# Side-chain replacements in an antibody Fv modelled against FliT

## The starting design

The starting design was an antibody Fv modelled against the flagellar protein FliT from Burkholderiaceae, or possibly one domain of it.

Target sequence: MNSRELAASLLTLSLSIERAALEADWLEAARLGEERSPLLMLLTADADDETRDIARRIQAINESVLTMAAIGKDELQTEYRVAMSRTNATKEYHRIAML

Starting Fv: VH: EVQLQESGPGLVQPSQSLSITCTVSGFSLTSYVVHWVRQSPGKGLEWLGVIYINGVTEYNAAFISRLSISKDNSKSQVFFKMNSLQTNDTAIYFCVRGRRRGNTMGYWGQGTLVTVSA VL: DVLMTQTPLSLPVSLGDQASISCRSSQTLLDEYGDTVLEWYLQKPGQSPKLLIYKVSNRFSGVPDRFSGSGSGTDFTLKISRVEAADLGVYYCFQRTFKTKTFGGGTKLEIK

A model of the two together, with the target as the first chain:
Amino acid sequence: MNSRELAASLLTLSLSIERAALEADWLEAARLGEERSPLLMLLTADADDETRDIARRIQAINESVLTMAAIGKDELQTEYRVAMSRTNATKEYHRIAML
Amino acid sequence: EVQLQESGPGLVQPSQSLSITCTVSGFSLTSYVVHWVRQSPGKGLEWLGVIYINGVTEYNAAFISRLSISKDNSKSQVFFKMNSLQTNDTAIYFCVRGRRRGNTMGYWGQGTLVTVSA
Amino acid sequence: DVLMTQTPLSLPVSLGDQASISCRSSQTLLDEYGDTVLEWYLQKPGQSPKLLIYKVSNRFSGVPDRFSGSGSGTDFTLKISRVEAADLGVYYCFQRTFKTKTFGGGTKLEIK
């Protein structure tokens, strides 16, 4: 899978996660997040401008989904926030390790 | 216990606006979506629209020019407004909670009859 | 808009009969993830509709196993293996595969 195909797949998954969250389907949002996570790990620091633009869109989508998870105190919304926090910590460690 | 109850005007004159309030209990509007559906002898069941947990709405294309859905999460109320009513808008109007899994229309209000008559 | 055509409009049966209700869509019901979101509802007289089947073939909680859904593409079927008095009423198919969601016209299951 080339870089553009990877970026397109990540954007599609991210939009579907957002749709699932909009519909309050937190189990589906989590399932799609598990499918997306290994693909995110394939992004490299030397991505071209188009891939970086897609990454910014994905970050905006992630923030939108986390905001929706934070609106309520439902157990599935809370579990989604916790799962995403663990993923973000992993990315932060990886980013710092590359410095 | 999950409950949805519609409160509407009963009788409306042609060209007027319809306002219906859906009062919910047993769940939070910050955790579930609410759909609106109507039922008439001429057209059967019609999906009208949905309001999502963050307040974003989607409407049936046939109604988008005259339909507005809003909510107040703190009051547990969803508001349905439709402009420019005609006699063929006579129907029973339902608010419906989506299911958490798959977002199916699993919990329906009792419905409120709206008659549009001069 | 996706049109949902149900047949028959009226289905007279005797109790204990098998019943079969058809729902046909004007376009293939397949979303971007390969899912088909086609549902079946039963409305008994004086009551709100009740969900029976979701995602083509999955029975909702509390729905007897004599109800089964099947189909793909544009053609979908609800079968009732042994009709009981409690099954009488109007059956609706509903697609929410796409942004605008649409009901079929209904099939009345009634006694001969």

Antibody residues are marked HC (heavy chain) or LC (light chain), and unmarked residues belong to the target. Numbering is sequential along each chain. All structures were predicted, and all effects came from comparing models, with nothing measured.

The heavy chain made most of the contacts. In CDR-H1, HC T30 lay against I71 and HC S31 against D74, both hydrogen-bonding to Q77, while HC V33 met E23. In CDR-H2, HC Y52 covered L22 and E23, HC I53 and HC N54 rested on M68, and HC E58 formed a salt bridge with R19. CDR-H3 reached A24's neighbors E23 and D25, and paired HC R100 with D74. In CDR-L1, LC Y33 lay across L13, S16 and L32.

Each round was compared with the template, meaning the best design up to that point.

## CDR-H2 and the surface around L22 and M68

Round 1 combined HC I53Y, HC N54G and HC R101S, and predicted binding was far weaker. The variant could not be placed on the target with confidence. HC I53 and HC N54 had both packed against M68, whereas HC R101 had only grazed D25 and L27. A bulky ring beside a glycine may have fitted the methionine poorly, but the three effects could not be separated.

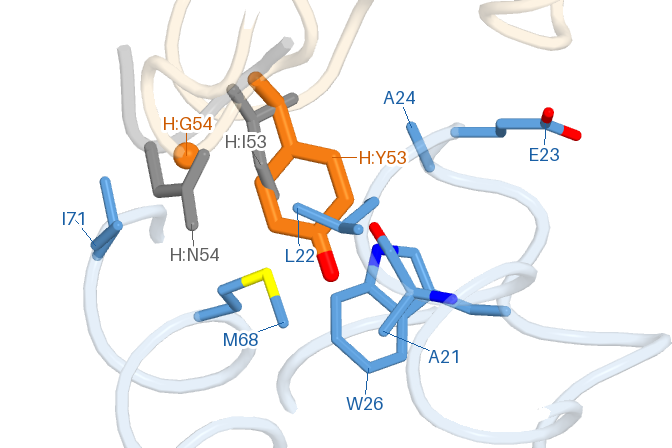
HC I53Y and HC N54G near target L22, M68 and I71, with the variant laid onto the earlier pose (old side chains gray, new ones orange, target residues blue). These views use one predicted model apiece and draw its polar contacts as dashes; some don't hold up in repeat predictions, and the text doesn't count them.

In round 2, HC V33A, HC Y52N and LC E32Q were strongly disfavored by the calculation. Again no reliable pose emerged. HC V33 had packed on E23, and HC Y52 had covered L22 and E23 while hydrogen-bonding to R19. LC E32 had merely brushed S16. Shrinking both heavy-chain residues plausibly stripped too much surface from one patch.

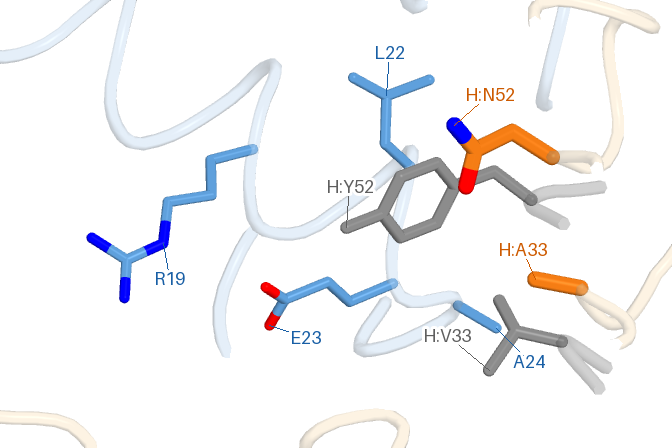
HC Y52N and HC V33A near target R19, L22, E23 and A24.

## CDR-L1 and CDR-H1

Round 3 introduced LC Y33I, which gave a better predicted binder and became the template. The tyrosine had packed against L13, S16 and L32 and hydrogen-bonded to the L13 backbone. The isoleucine packed only on T12, and LC K55 moved near the like-charged R31. These contacts did not explain the gain, although a compact, branched side chain may have sat more easily against the helix.

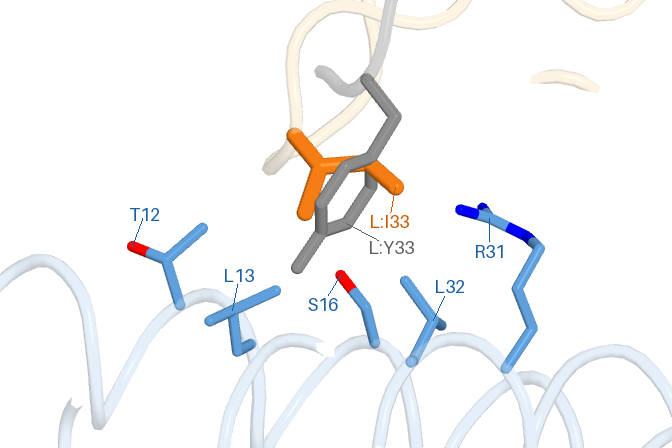
LC Y33I near target T12, L13, S16 and L32.

With HC V33I, HC G102S and LC I33L in round 4, predicted affinity was much lower. HC I33 still met E23, and LC L33 packed on S16 and L32 in place of T12. HC S102 lacked the backbone hydrogen bond that glycine had made to D25, and HC N103 lost its contact with E23. A disturbed CDR-H3 was therefore a plausible cause, though it was not isolated.

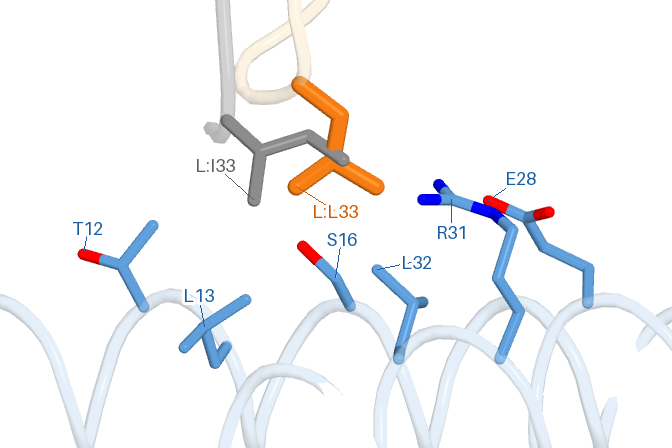
LC I33L near target T12, S16 and L32.

HC S31D alone, in round 5, came out far behind in the prediction. The serine had lain against D74 and hydrogen-bonded to Q77, and the aspartate variant had no dependable pose. Placing one carboxylate beside another probably caused repulsion.

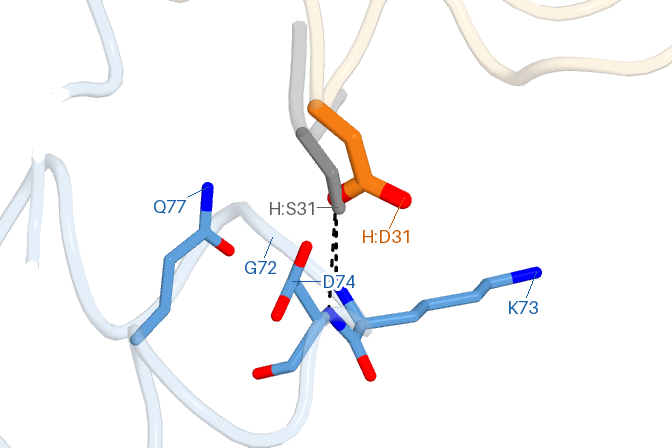
HC S31D near target G72, K73, D74 and Q77.

Round 6 tested HC T30S and left predicted binding essentially unchanged, so the template was kept. Serine preserved both the packing on I71 and the hydrogen bond to Q77. That bond came from the antibody backbone, and the threonine methyl group appeared dispensable.

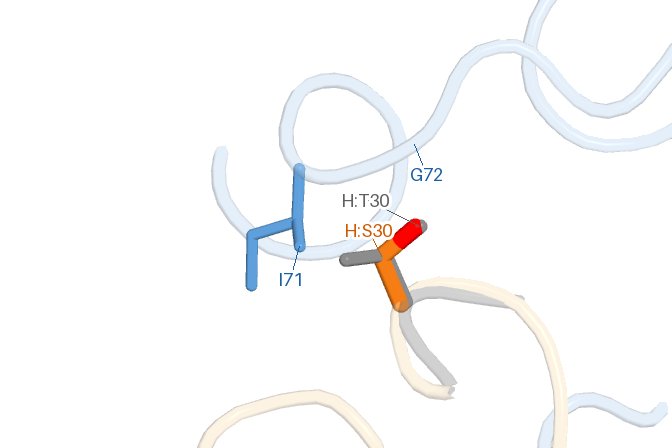
HC T30S near target I71 and G72.

## The loops around R19, E23 and D25

In round 7, HC Y52F with HC R101K raised predicted affinity, and both were carried forward. Phenylalanine gave up the hydrogen bond to R19 but kept the packing on L22 and E23, suggesting that the ring mattered more than the hydroxyl. HC R101 had packed on L27 in the template, whereas lysine only skimmed D25. Elsewhere, HC R100 gained contact with A24, LC K55 left the vicinity of R31, and LC R96 lost a salt bridge to E23. Neither replacement could be credited alone.

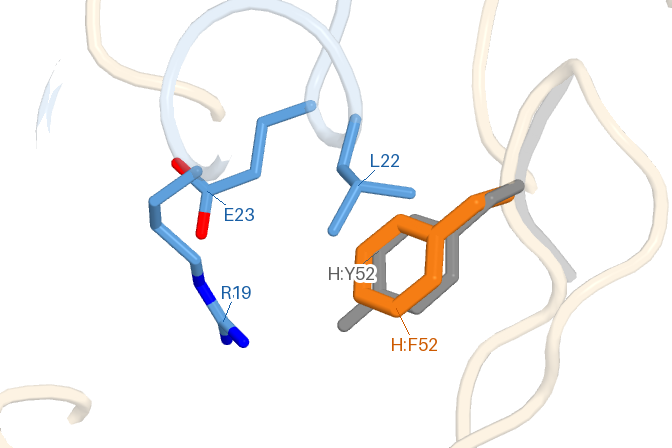
HC Y52F near target R19, L22 and E23.

Round 8 paired HC N54S with the reversion HC K101R and produced a poorer predicted binder. Asparagine had packed on M68, but the shorter serine made only glancing contact with L22, M68 and I71. HC position 101 just touched D25 with either basic residue. Looser packing on M68 was the more visible change, although the arginine may have contributed.

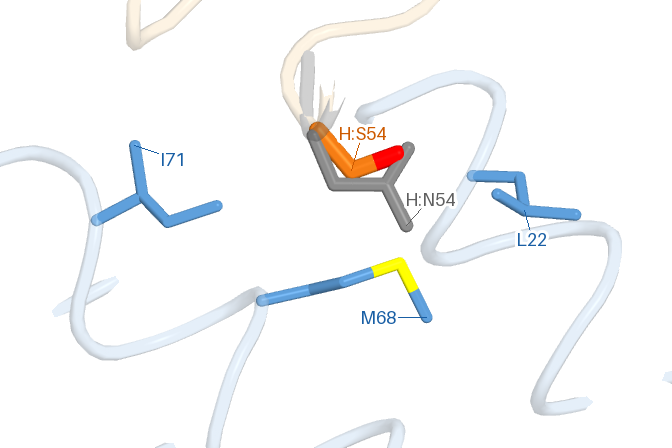
HC N54S near target L22, M68 and I71.

Predicted binding was weaker with HC G102D in round 9. The backbone hydrogen bond to D25 disappeared, as did the contact between HC R100 and A24. Charge repulsion from D25 was possible, but neutral serine had lost the same bond in round 4. The loop may thus have needed a backbone shape most accessible to glycine.

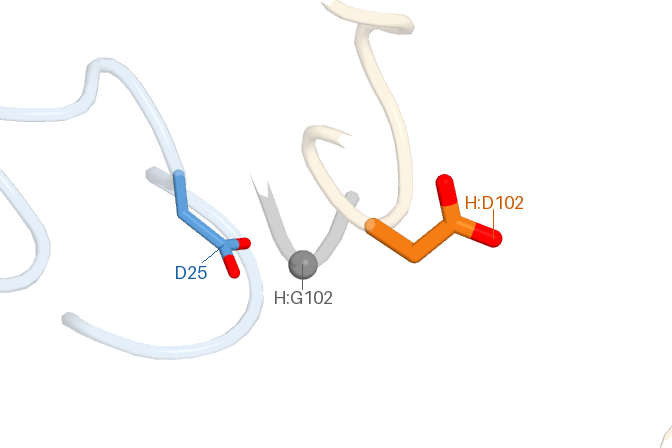
HC G102D near target D25.

LC G34S, in round 10, made no appreciable difference to the prediction and was not retained. Neither residue contacted the target consistently, which probably explained why this glycine could accept a small side chain.

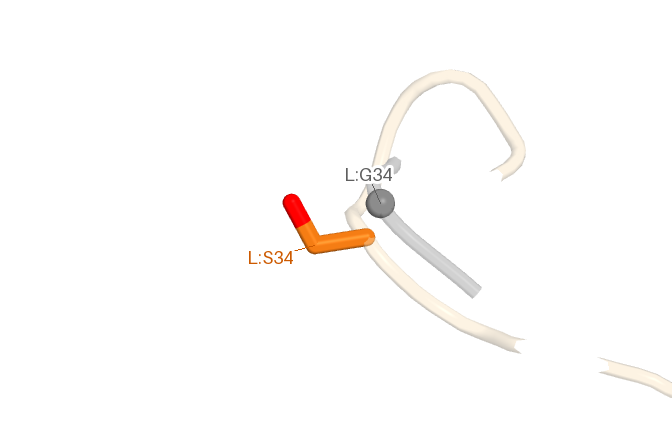
LC G34S, with no target residue close enough to be drawn.

The calculation heavily disfavored round 11, which combined HC K101R with LC R96Y. Before and after, these positions made only marginal contact with D25 and E23, respectively. CDR-H3 nevertheless rearranged. HC R100 lost A24, L76 and its salt bridge to D74, while HC R99 took over the D74 pairing and engaged A24. The substitute contacts apparently did not compensate, and L76 was left without its partner.

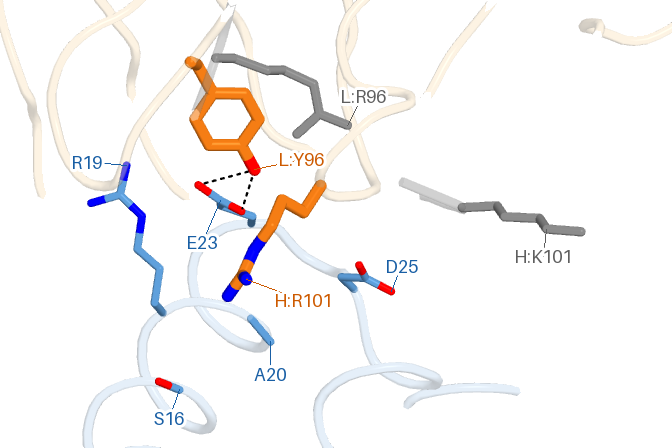
HC K101R and LC R96Y near target R19, E23 and D25, with the old binder laid onto the new pose.

Round 12, comprising HC N103Y and LC I33Q, fell far behind the template in the prediction. Asparagine had packed on E23, but tyrosine found no stable contact. The HC G102 bond to D25 and the HC R100 contact with A24 were also lost. LC Q33 hydrogen-bonded to S16, which isoleucine had only brushed in this template, but that apparently could not offset the disruption of CDR-H3.

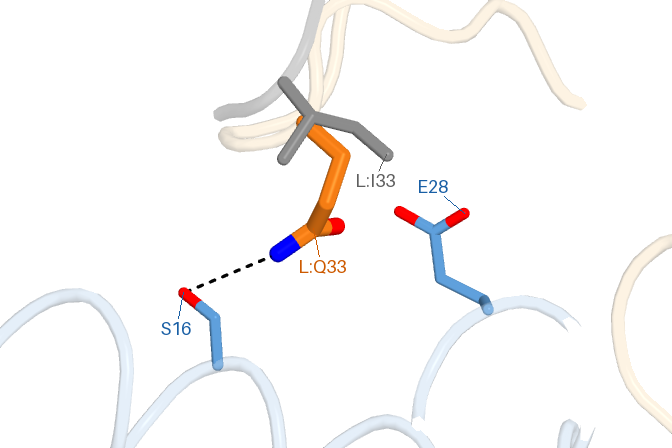
LC I33Q near target S16 and E28, with the old binder laid onto the new pose.

## Across the heavy-chain loops

HC N54D and HC G102K made round 13 a much poorer predicted binder. No pose could be assigned with confidence. The first replacement put a charge where asparagine had met the nonpolar M68, and the second removed the glycine bonded to D25. Lysine might have complemented that aspartate, but the pair showed no such benefit.

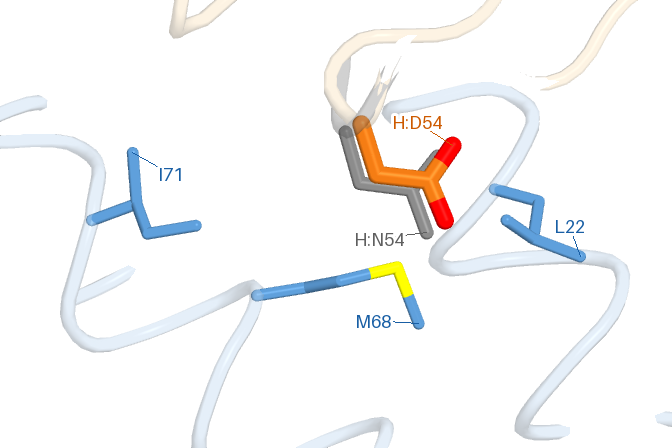
HC N54D near target L22, M68 and I71.

In round 14, HC T30S, HC Y32L and HC G106V strengthened predicted binding and entered the template together. HC S30 kept the contacts with I71 and Q77, HC position 32 still only grazed A24, and HC position 106 remained without a steady target contact. LC I33 gained packing on L32, while HC R100 lost A24. Because HC T30S had been neutral on an earlier template, the other two may have acted by adjusting the loops. The direct contacts offered little explanation.

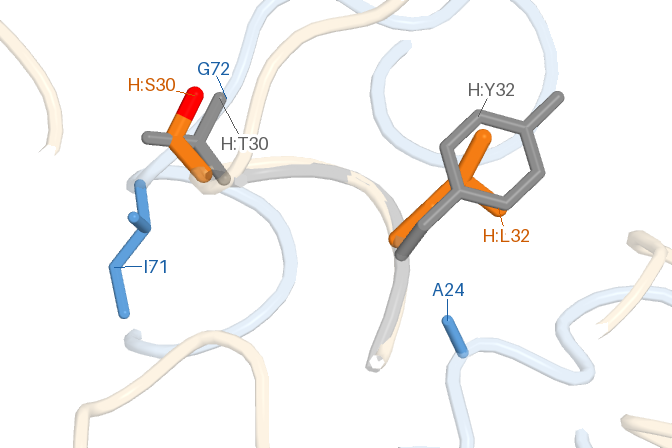
HC T30S and HC Y32L near target A24, I71 and G72.

Round 15 brought together HC E58K, HC R100L and HC K101T, and predicted affinity dropped sharply. The model gave no trustworthy pose. HC E58 had formed a salt bridge with R19, and HC R100 had formed one with D74 while packing on L76. HC K101 had scarcely reached D25. Removing both ion pairs and setting a lysine opposite R19 was the likely cause.

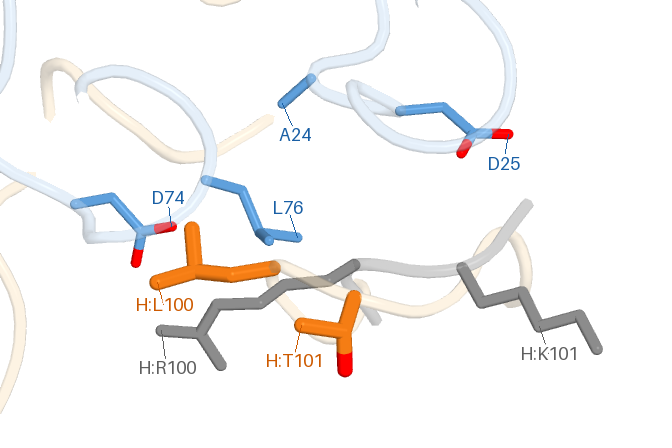
HC R100L and HC K101T near target A24, D25, D74 and L76, with the variant laid onto the earlier pose.

## The resulting interface

The best design was that of round 14, carrying HC T30S, HC Y32L, HC Y52F, HC R101K, HC G106V and LC Y33I. Its predicted binding was far stronger than that of the starting Fv, and its interface was modelled with confidence.

Final Fv: VH: EVQLQESGPGLVQPSQSLSITCTVSGFSLSSLVVHWVRQSPGKGLEWLGVIFINGVTEYNAAFISRLSISKDNSKSQVFFKMNSLQTNDTAIYFCVRGRRKGNTMVYWGQGTLVTVSA VL: DVLMTQTPLSLPVSLGDQASISCRSSQTLLDEIGDTVLEWYLQKPGQSPKLLIYKVSNRFSGVPDRFSGSGSGTDFTLKISRVEAADLGVYYCFQRTFKTKTFGGGTKLEIK

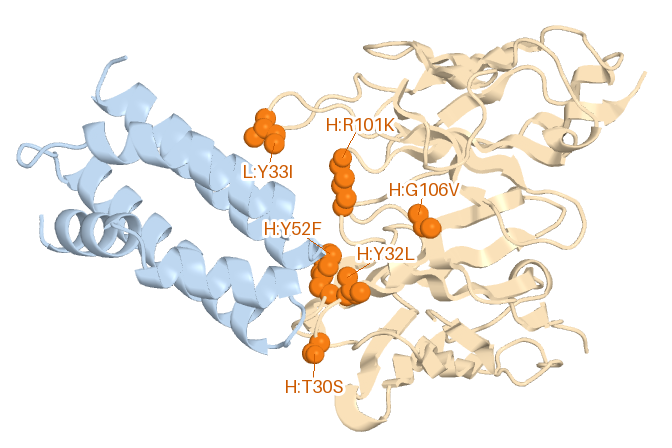
The whole final complex, with the target pale blue, the binder pale orange and side chains that differ from the start shown as orange spheres.

The predictions favored a nonpolar center surrounded by matched polar contacts, although many positions were tested only in combination. At the center, HC F52 supplied an aromatic ring for L22 and E23, flanked by the compact HC V33 and HC N103. The uncharged HC I53 and HC N54 covered M68. Around these lay an acid at HC 58 for R19, an arginine at HC 100 for D74 and L76, and small hydroxyl-bearing residues at HC 30 and HC 31 for I71, D74 and Q77. Glycine at HC 102 bonded to D25, and isoleucine was preferred to tyrosine at LC 33, where it finally packed on S16 and L32.

The predictions argued against an acid at HC 31 beside D74, and against each side chain tried at HC 102. Combinations that shrank the residues on L22, E23 or M68, displaced HC R100 or removed both salt bridges were also disfavored. Two like-charge pairs remained untested: LC D35 near E28 and LC K101 near R19.